# Nanobody variants against Bdellovibrio bacteriovorus ApaG

Target, protein ApaG: MQKTSIPDFQITAKVVYVPSESRPDEGYHFFAYKITITNTGSTPAQLMSRHWVITDALGKKEEVRGPGVVGLQPKIQPGQTFEYDSACPLTTSTGSMVGRYFFVGESGESFSVEVPEFYLIAPLALH

Starting nanobody, numbered sequentially along the chain: EVQLLESGGGLVQPGGSLRLSCAASGFTSLADMMSWVRQAPGKGPEWVSGISNLGGRPYYADSVKGRFTISRDNSKNTLYLQMNSLRAEDTAVYYCARGRIYGGQLTIDYRGQGTLVTVSS

The predicted pose of the binder on its target:
């Protein structure tokens, strides 16, 4: 199976549970995450849109699609990193996100980069 | 309820500087992102810059990168926009705006009445 575009971009996610923004007794669990997008290729590409699939502990899925990230469609130069922060509230104390970013390259070609699934786990859920 | 009041606009020559302020109330969530949006006469609104509560990370539109700096003072609940190297095309009414970020999506839900910036010789 051939993966497209992964060798040209590296994407990481770091997640933290935020107790001060959460209300566990009301089924509201606030997770903050930071996405880091690095162009490891040799040509620029512009991030045009994103797609997330969010899965809670009951297996319920929510999809989030939209232009850009945080109101921006950054053009990311070779060797350049773009970072942004966002949030994902869940009604269960655990869940996951998996996603994809859609780019347009220098010559106008479209391609996408997968973000491997990462987990949203409240500390109390580890008991 | 959020209330936003902009100030600091005025007339300035090309190449000059201005600092805009936005006094905010009702500011309550780490998911919030404060932004500056401008609207030139006869044009649609253009998002200029934002700063998120998550990590305090600033973001800029390409048209203003390197010239404008967004900042905030949480103790005063005030948002700032330092505008340097101003150009005629920066002439606009500047609005302070509050939005929320979920799943990488920014949704603007409040804005102020605006402050006029005129860049003209």
């Amino acid at each position: 199976m051939q993966k497209t575009s992964i060798p040209d971009f590296q994407i990481t996610a770091k997640v933290v549970y935020v107790p001060s923004e959460s209300r566990p007794d009301e089924g509201y669990h606030f997770f903050a995450y930071k996405i880091t997008i690095t162009n490891t290729g040799s040509t620029p590409a512009q991030l045009m849109s994103r797609h997330w699939v969010i899965t809670d502990a009951l297996g319920k899925k929510e999809e989030v699609r939209g232009p850009g990230v945080v109101g921006l469609q950054p053009k990311i130069q070779p060797g350049q990193t773009f970072e942004y922060d966002s949030a994902c509230p869940l009604t269960t104390s655990t869940g996951s996100m998996v996603g994809r970013y859609f780019f347009v390259g220098e010559s106008g070609e479209s391609f996408s980069v997968e973000v491997p699934e990462f987990y949203l786990i409240a500390p109390l859920a580890l008991h | 309820e959020v209330q936003l009041l902009e100030s600091g606009g005025g007339l300035v020559q090309p190449g000059g500087s201005l600092r805009l302020s936005c006094a905010a109330s009702g500011f309550t969530s780490l998911a919030d992102m404060m932004s500056w949006v401008r609207q030139a006469p006869g044009k649609g609104p253009e998002w200029v810059s934002g700063i998120s509560n998550l990590g305090g990370r600033p973001y800029y539109a390409d048209s203003v990168k390197g010239r404008f700096t967004i900042s905030r003072d949480n103790s005063k609940n005030t948002l700032y926009l330092q505008m340097n190297s101003l150009r005629a095309e920066d002439t606009a009414v500047y609005y302070c705006a509050r939005g929320r970020i979920y799943g990488g999506q920014l949704t603007i839900d409040y804005r102020g009445q605006g402050t006029l910036v005129t860049v003209s010789s």

All structures and binding effects described here were computed, not measured.

## L30G/Q105S

The binder's Leu30, in CDR1, lay against target Glu21 and Phe30, while Gln105 in CDR3 packed against and hydrogen-bonded to target Arg50. The L30G/Q105S mutant was predicted to bind slightly more weakly than the starting design. Both positions kept their hydrogen bonds but lost their packing, which may explain the small cost.

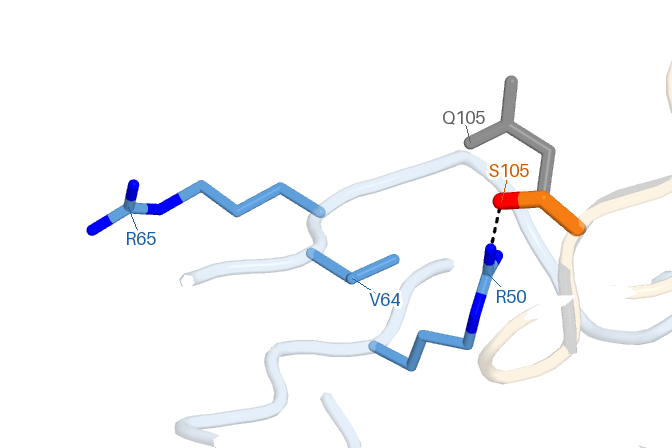
Q105S beside target Arg50, Val64 and Arg65, with the old side chain gray, the new one orange and target residues blue. Only one of the repeated predictions is pictured each time, with dashes for its possible hydrogen bonds; only those that persist from model to model count as bonds in the text.

## Y102E/G104Q

In CDR3, Tyr102 rested on target Ala87 and Pro89, and the Gly104 backbone hydrogen-bonded to target Val70 and Ser86. The calculation strongly disfavored Y102E/G104Q. No reliable pose emerged, so the contacts could not show which swap was responsible.

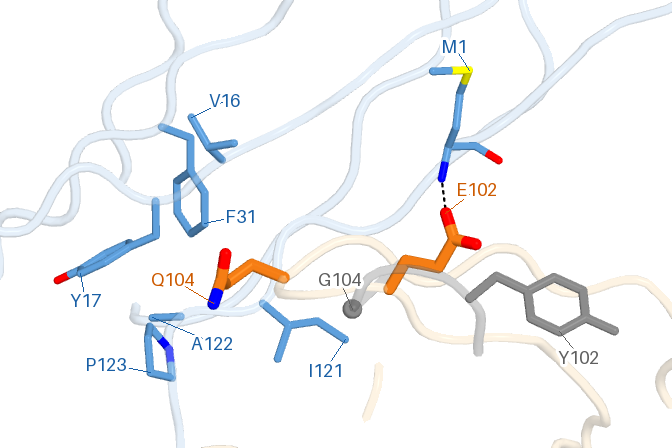
Y102E/G104Q near target Val16, Tyr17 and Phe31, with the old binder superimposed on the new pose.

## R57H/Y102W

R57H/Y102W replaced CDR2's Arg57, salt-bridged to target Glu83 and Asp85, and enlarged the CDR3 ring lying on target Ala87 and Pro89. Predicted binding was far weaker. His57 only grazed the acidic pair, and although Trp102 reached target Glu62, Val64 and Pro89, binder Ile101 lost its packing. Both the missing salt bridges and a disturbed CDR3 may have contributed.

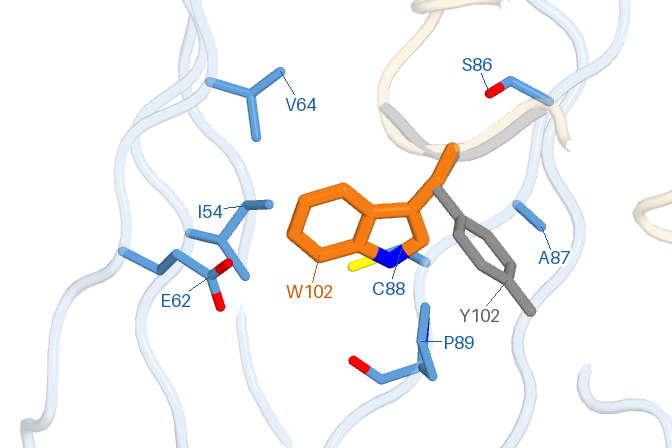
Y102W among target Glu62, Val64 and Pro89.

## L54I/Q105S

Leu54 in CDR2 touched target Asp85 and Ser86, and binder Gln105 engaged target Arg50. L54I/Q105S was predicted to bind more tightly and became the current lead. The isoleucine kept leucine's contacts and added target Ala32, Ser105 preserved the hydrogen bond, and binder Leu30 reached target Val18. Broader nonpolar packing was a plausible cause, though neither swap was tested alone.

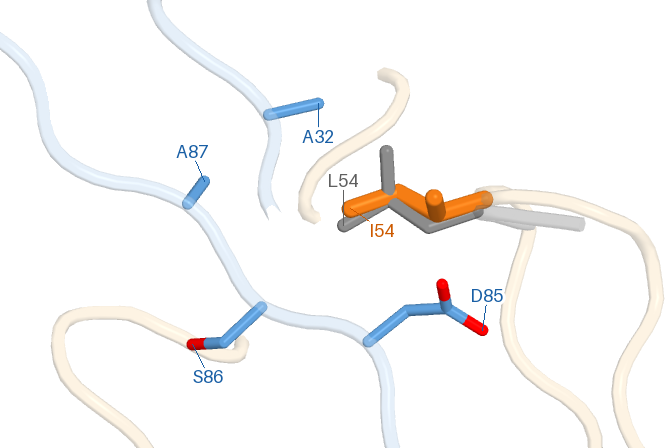
L54I beside target Ala32, Asp85 and Ser86.

## S52Y/I101L

Ser52 in CDR2 only brushed target Asp85, while Ile101 in CDR3 sat against target Ser86. S52Y/I101L was strongly disfavored relative to the current lead. Tyr52 gained contact with target Val70, Tyr84 and Asp85, but Leu101 scarcely met the target, and binder Leu30, Ile54 and Arg57 each lost some packing. The pair may have unsettled the surrounding fit.

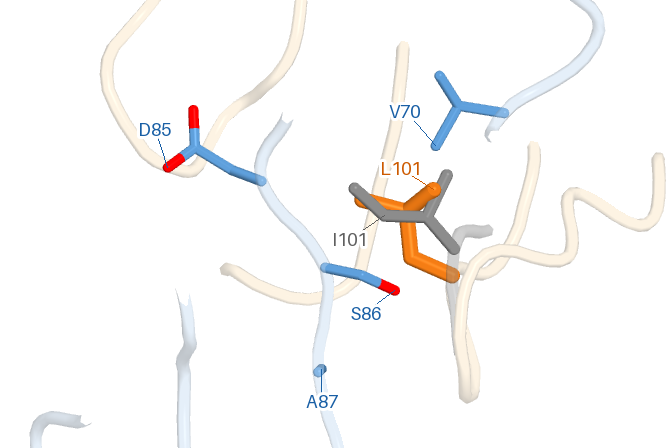
I101L near target Val70, Asp85, Ser86 and Ala87.

## S52Y/G55F

S52Y/G55F put aromatic rings at two CDR2 positions: Ser52, in marginal contact with target Asp85, and Gly55, which had no consistent partner. The calculation favored this mutant, and both swaps were carried forward. Tyr52 lay on target Asp85 and Ser86, and Phe55 on target Ala32 and Asp85. The newly covered surface probably outweighed packing lost at binder Leu30. The contrast with S52Y/I101L showed that the tyrosine alone did not decide the outcome.

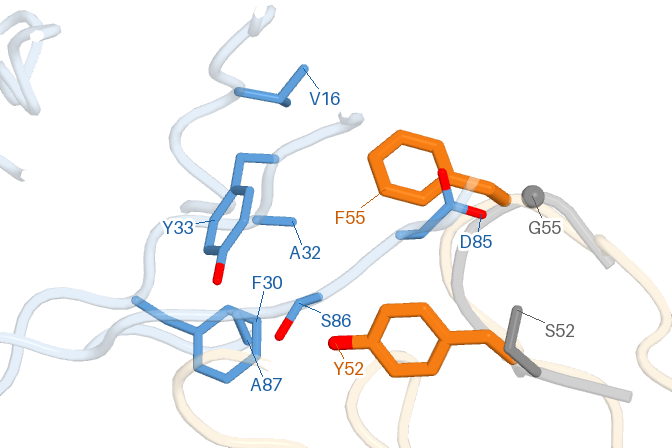
S52Y/G55F with target Ala32, Asp85 and Ser86.

## I54M/S105T

The binder's Ile54 now contacted target Phe30 and Ala32, and its Ser105 hydrogen-bonded to target Arg50. I54M/S105T was predicted to bind slightly more tightly and took over as the current lead. Met54 extended to target Val18 as well, while Thr105 kept the hydrogen bond. The longer, flexible methionine may have suited this hydrophobic patch a little better.

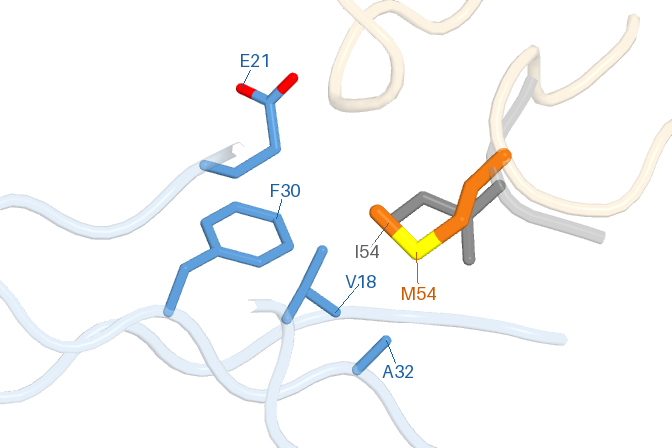
I54M beside target Val18, Phe30 and Ala32.

## R57T/I101L

Binder Arg57 formed salt bridges with target Glu83 and Asp85 but also lay near the positive target Lys34; binder Ile101 touched target Ser86. R57T/I101L left predicted binding about the same and was not adopted. Thr57 hydrogen-bonded to Asp85, and Leu101 met target Val70 as well as Ser86. These contacts, with relief of the charge repulsion, may have offset the lost salt bridges.

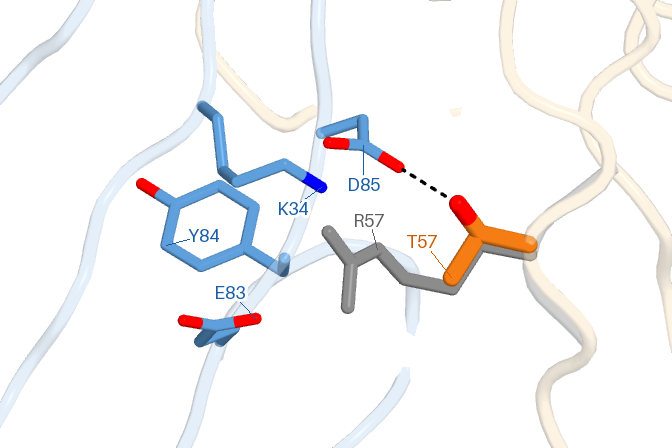
R57T near target Lys34, Glu83 and Asp85.

## L30S/G104D

Binder Leu30 contacted target Glu21, and the Gly104 backbone bonded to target Arg50, Val70 and Ser86. L30S/G104D was disfavored by the calculation. Ser30 traded packing for a hydrogen bond to Glu21, and Asp104 added hydrogen bonds to target Tyr33, Trp52, Tyr84 and Ser86. Stripping water from a carboxylate in this largely aromatic pocket may have cost more than the bonds returned, although the serine could have shared the blame.

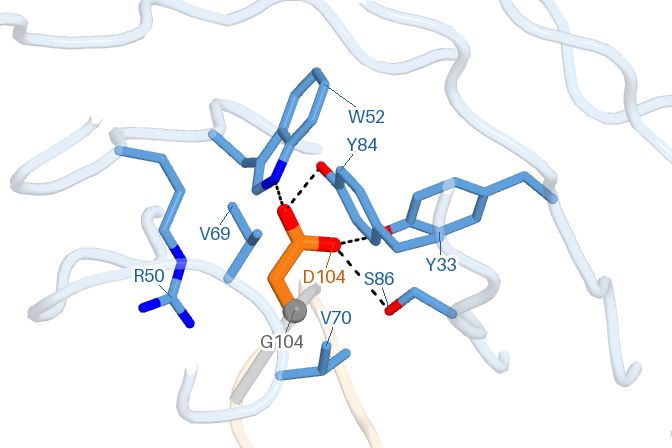
G104D among target Tyr33, Arg50, Trp52 and Tyr84.

## M54I/R57T

The binder's Met54 covered target Val18, Phe30 and Ala32, and its Arg57 paired with target Glu83 and Asp85. Weaker binding was predicted for M54I/R57T. Isoleucine retained the same partners, but Thr57 merely skimmed target Lys34, and binder Tyr59 lost target Val70 and Leu72. Unlike in R57T/I101L, threonine made no bond to Asp85, so the loss of the salt bridges probably went uncompensated.

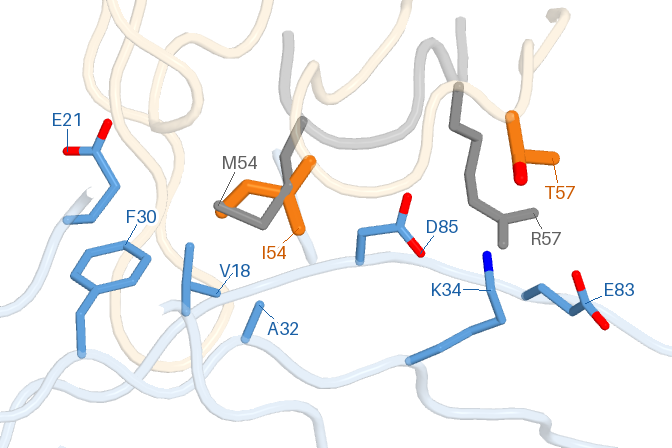
M54I/R57T with target Val18, Phe30, Lys34 and Asp85.

## I101Y/G104H

I101Y/G104H introduced rings into CDR3 at Ile101, which leaned on target Ser86, and Gly104, whose backbone bonded to target Arg50, Val70 and Ser86. The mutant was predicted to bind far more weakly. It could not be placed with confidence; crowding where glycine had closely approached the target was one possible cause.

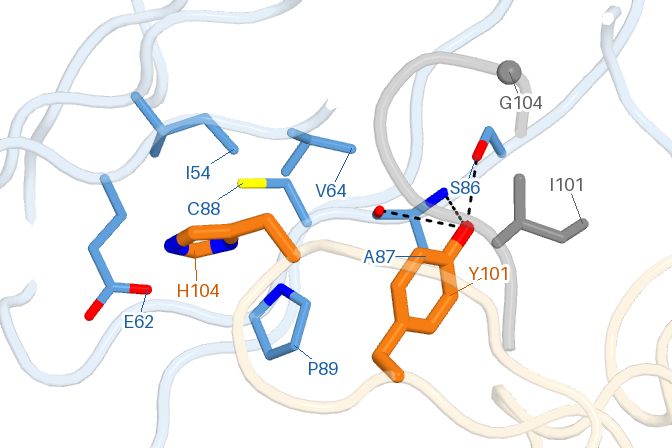
I101Y/G104H near target Glu62, Val64 and Pro89, with the old binder overlaid on the new pose.

## A31K/G104Y

Ala31 in CDR1 touched target Glu21 and Phe30, while Gly104 made its backbone bonds from CDR3. A31K/G104Y was heavily disfavored by the calculation. Its pose was uncertain, leaving no dependable contacts, but the result again fitted a shortage of room at binder position 104.

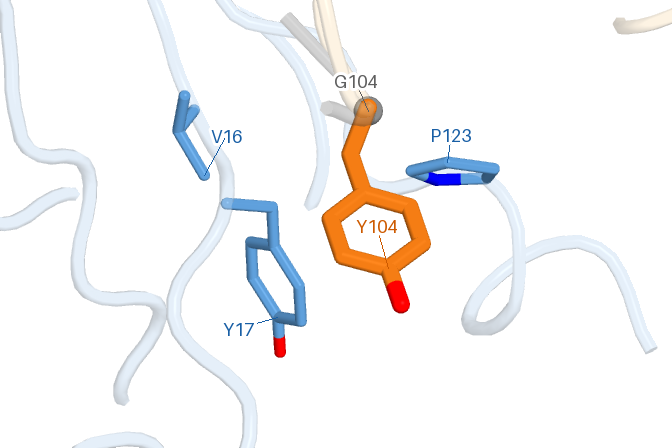
G104Y near target Val16, Tyr17 and Pro123, with the old binder aligned to the new pose.

## G103L/T105D

In CDR3, the Gly103 backbone hydrogen-bonded to target Arg50, Trp52 and Ala87, and Thr105 also bonded to Arg50. G103L/T105D was predicted to bind more weakly. Leu103 reached target Ile54, Val64, Cys88 and Met97, and Asp105 formed a salt bridge with Arg50. However, binder Trp47 and Tyr59 both lost target Leu72, suggesting that the local gains came with a shift in the wider interface.

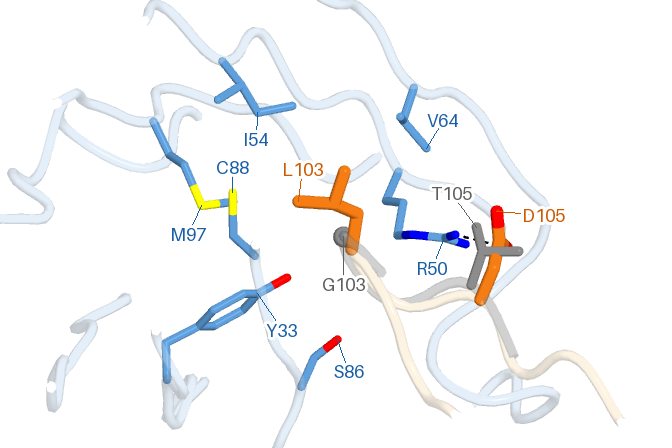
G103L/T105D with target Arg50, Ile54, Val64 and Met97.

## Y52H/Y102V

Binder Tyr52 rested on target Asp85, while binder Tyr102 spanned target Ile54, Glu62, Val64, Cys88 and Pro89 and hydrogen-bonded to Glu62. The calculation disfavored Y52H/Y102V. His52 hardly reached Asp85, and Val102 retained only Pro89. The smaller side chains probably left too much of the target uncovered.

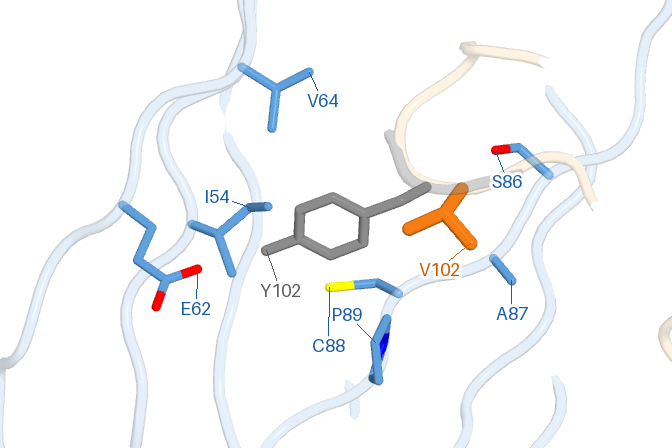
Y102V beside target Ile54, Glu62, Val64 and Pro89.

## Y52D/G103A

Y52D/G103A replaced the binder ring lying on target Asp85 and added a methyl group to the glycine bonded to target Arg50, Trp52 and Ala87. Predicted binding was essentially unchanged, and the current lead was retained. Asp52 still touched Asp85 despite their like charges, while Ala103 kept backbone bonds to Arg50 and Ala87 and met target Val64. A modest packing gain may have balanced the repulsion.

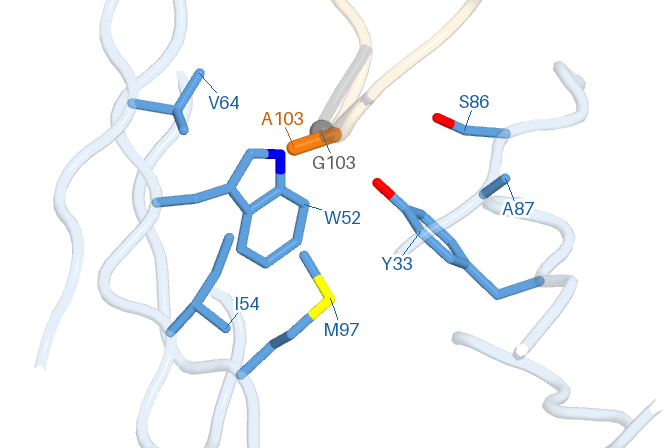
G103A near target Trp52, Val64 and Ala87.

## F55L/G104W

Phe55 in CDR2 covered target Ala32 and Asp85, and Gly104 in CDR3 bonded to target Arg50, Val70 and Ser86. Far weaker binding was predicted for F55L/G104W. No trustworthy arrangement was found. Given the other mutants at position 104, the bulky tryptophan was the likelier cause, though it was not isolated.

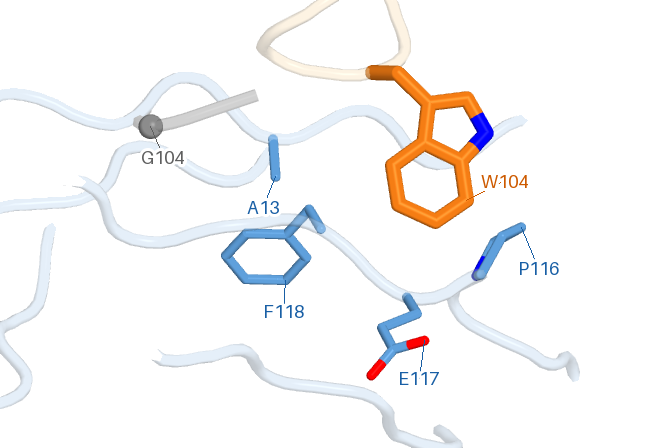
G104W near target Pro116, Glu117 and Phe118, with the old binder superimposed on the new pose.

## A31K/Y102S

Binder Ala31 sat against target Glu21 and Phe30, and binder Tyr102 covered the patch around target Val64 and Pro89. A31K/Y102S was disfavored by the calculation. Lys31 kept alanine's contacts and hydrogen-bonded to target Tyr28 but approached the positive target Arg23, while Ser102 made only glancing contact. Lost aromatic packing and charge repulsion were both plausible costs.

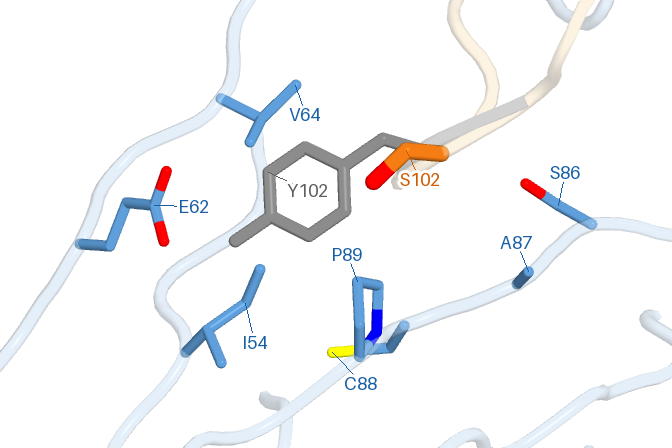
Y102S with target Glu62, Val64 and Pro89.

## L30K/I101K

L30K/I101K placed lysines at binder Leu30, next to target Glu21, and binder Ile101, next to target Ser86. The mutant was predicted to bind much more weakly. No dependable pose was available to explain this, although putting charges in place of packed nonpolar side chains is often costly.

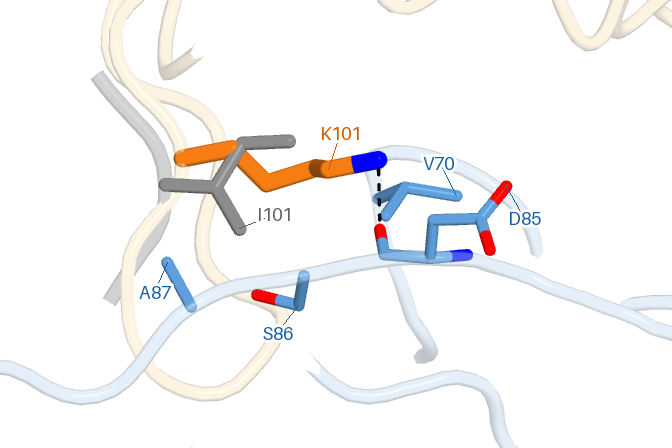
I101K near target Val70, Asp85 and Ser86.

## S52Y/L54M/G55F/Q105T

The best design overall was the lead established by I54M/S105T, which differed from the start by S52Y/L54M/G55F/Q105T. It was predicted to bind far more tightly than the starting nanobody, and its interface was modelled with confidence.

Final sequence: EVQLLESGGGLVQPGGSLRLSCAASGFTSLADMMSWVRQAPGKGPEWVSGIYNMFGRPYYADSVKGRFTISRDNSKNTLYLQMNSLRAEDTAVYYCARGRIYGGTLTIDYRGQGTLVTVSS

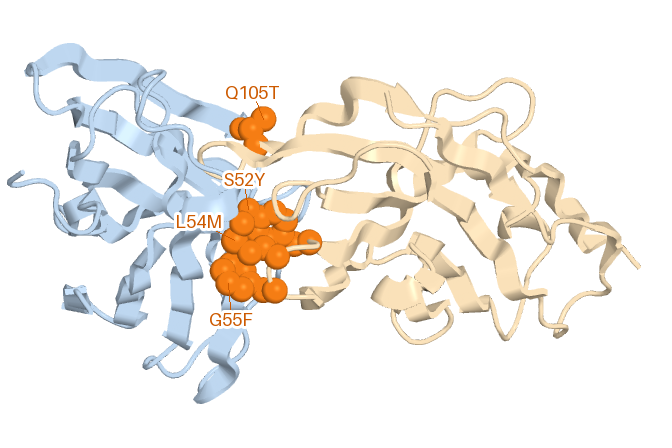
The final complex, with ApaG pale blue, the nanobody pale orange and side chains that differ from the start as orange spheres.

## What the predictions favored against ApaG

In CDR2, the predictions favored large, mostly nonpolar side chains: methionine at 54 against target Val18, Phe30 and Ala32, and aromatic rings at 52 and 55 around target Asp85. Binder Arg57 complemented target Glu83 and Asp85, and its replacement was tolerated only in a mutant where threonine hydrogen-bonded to Asp85. Binder Trp47 and Tyr59, on target Leu72, and Ser29, on target Glu21, completed the contact surface with CDR1's Leu30 and Ala31, though only the last two were varied.

In CDR3, the calculation favored close backbone contact with target Arg50, Val70, Ser86 and Ala87, through glycine at 104 and a small residue at 103. The preferred designs also had an aliphatic side chain at 101, tyrosine at 102 over target Val64 and Pro89, and serine or threonine at 105 to bond with Arg50.

The swaps to avoid, on these predictions, were any replacement of binder Gly104 or Tyr102, leucine at 103, and lysine at 30, 31 or 101. Because swaps were always paired, these single-position preferences remained inferences. Extra contacts did not ensure tighter predicted binding when they buried a charge or came at the expense of packing elsewhere.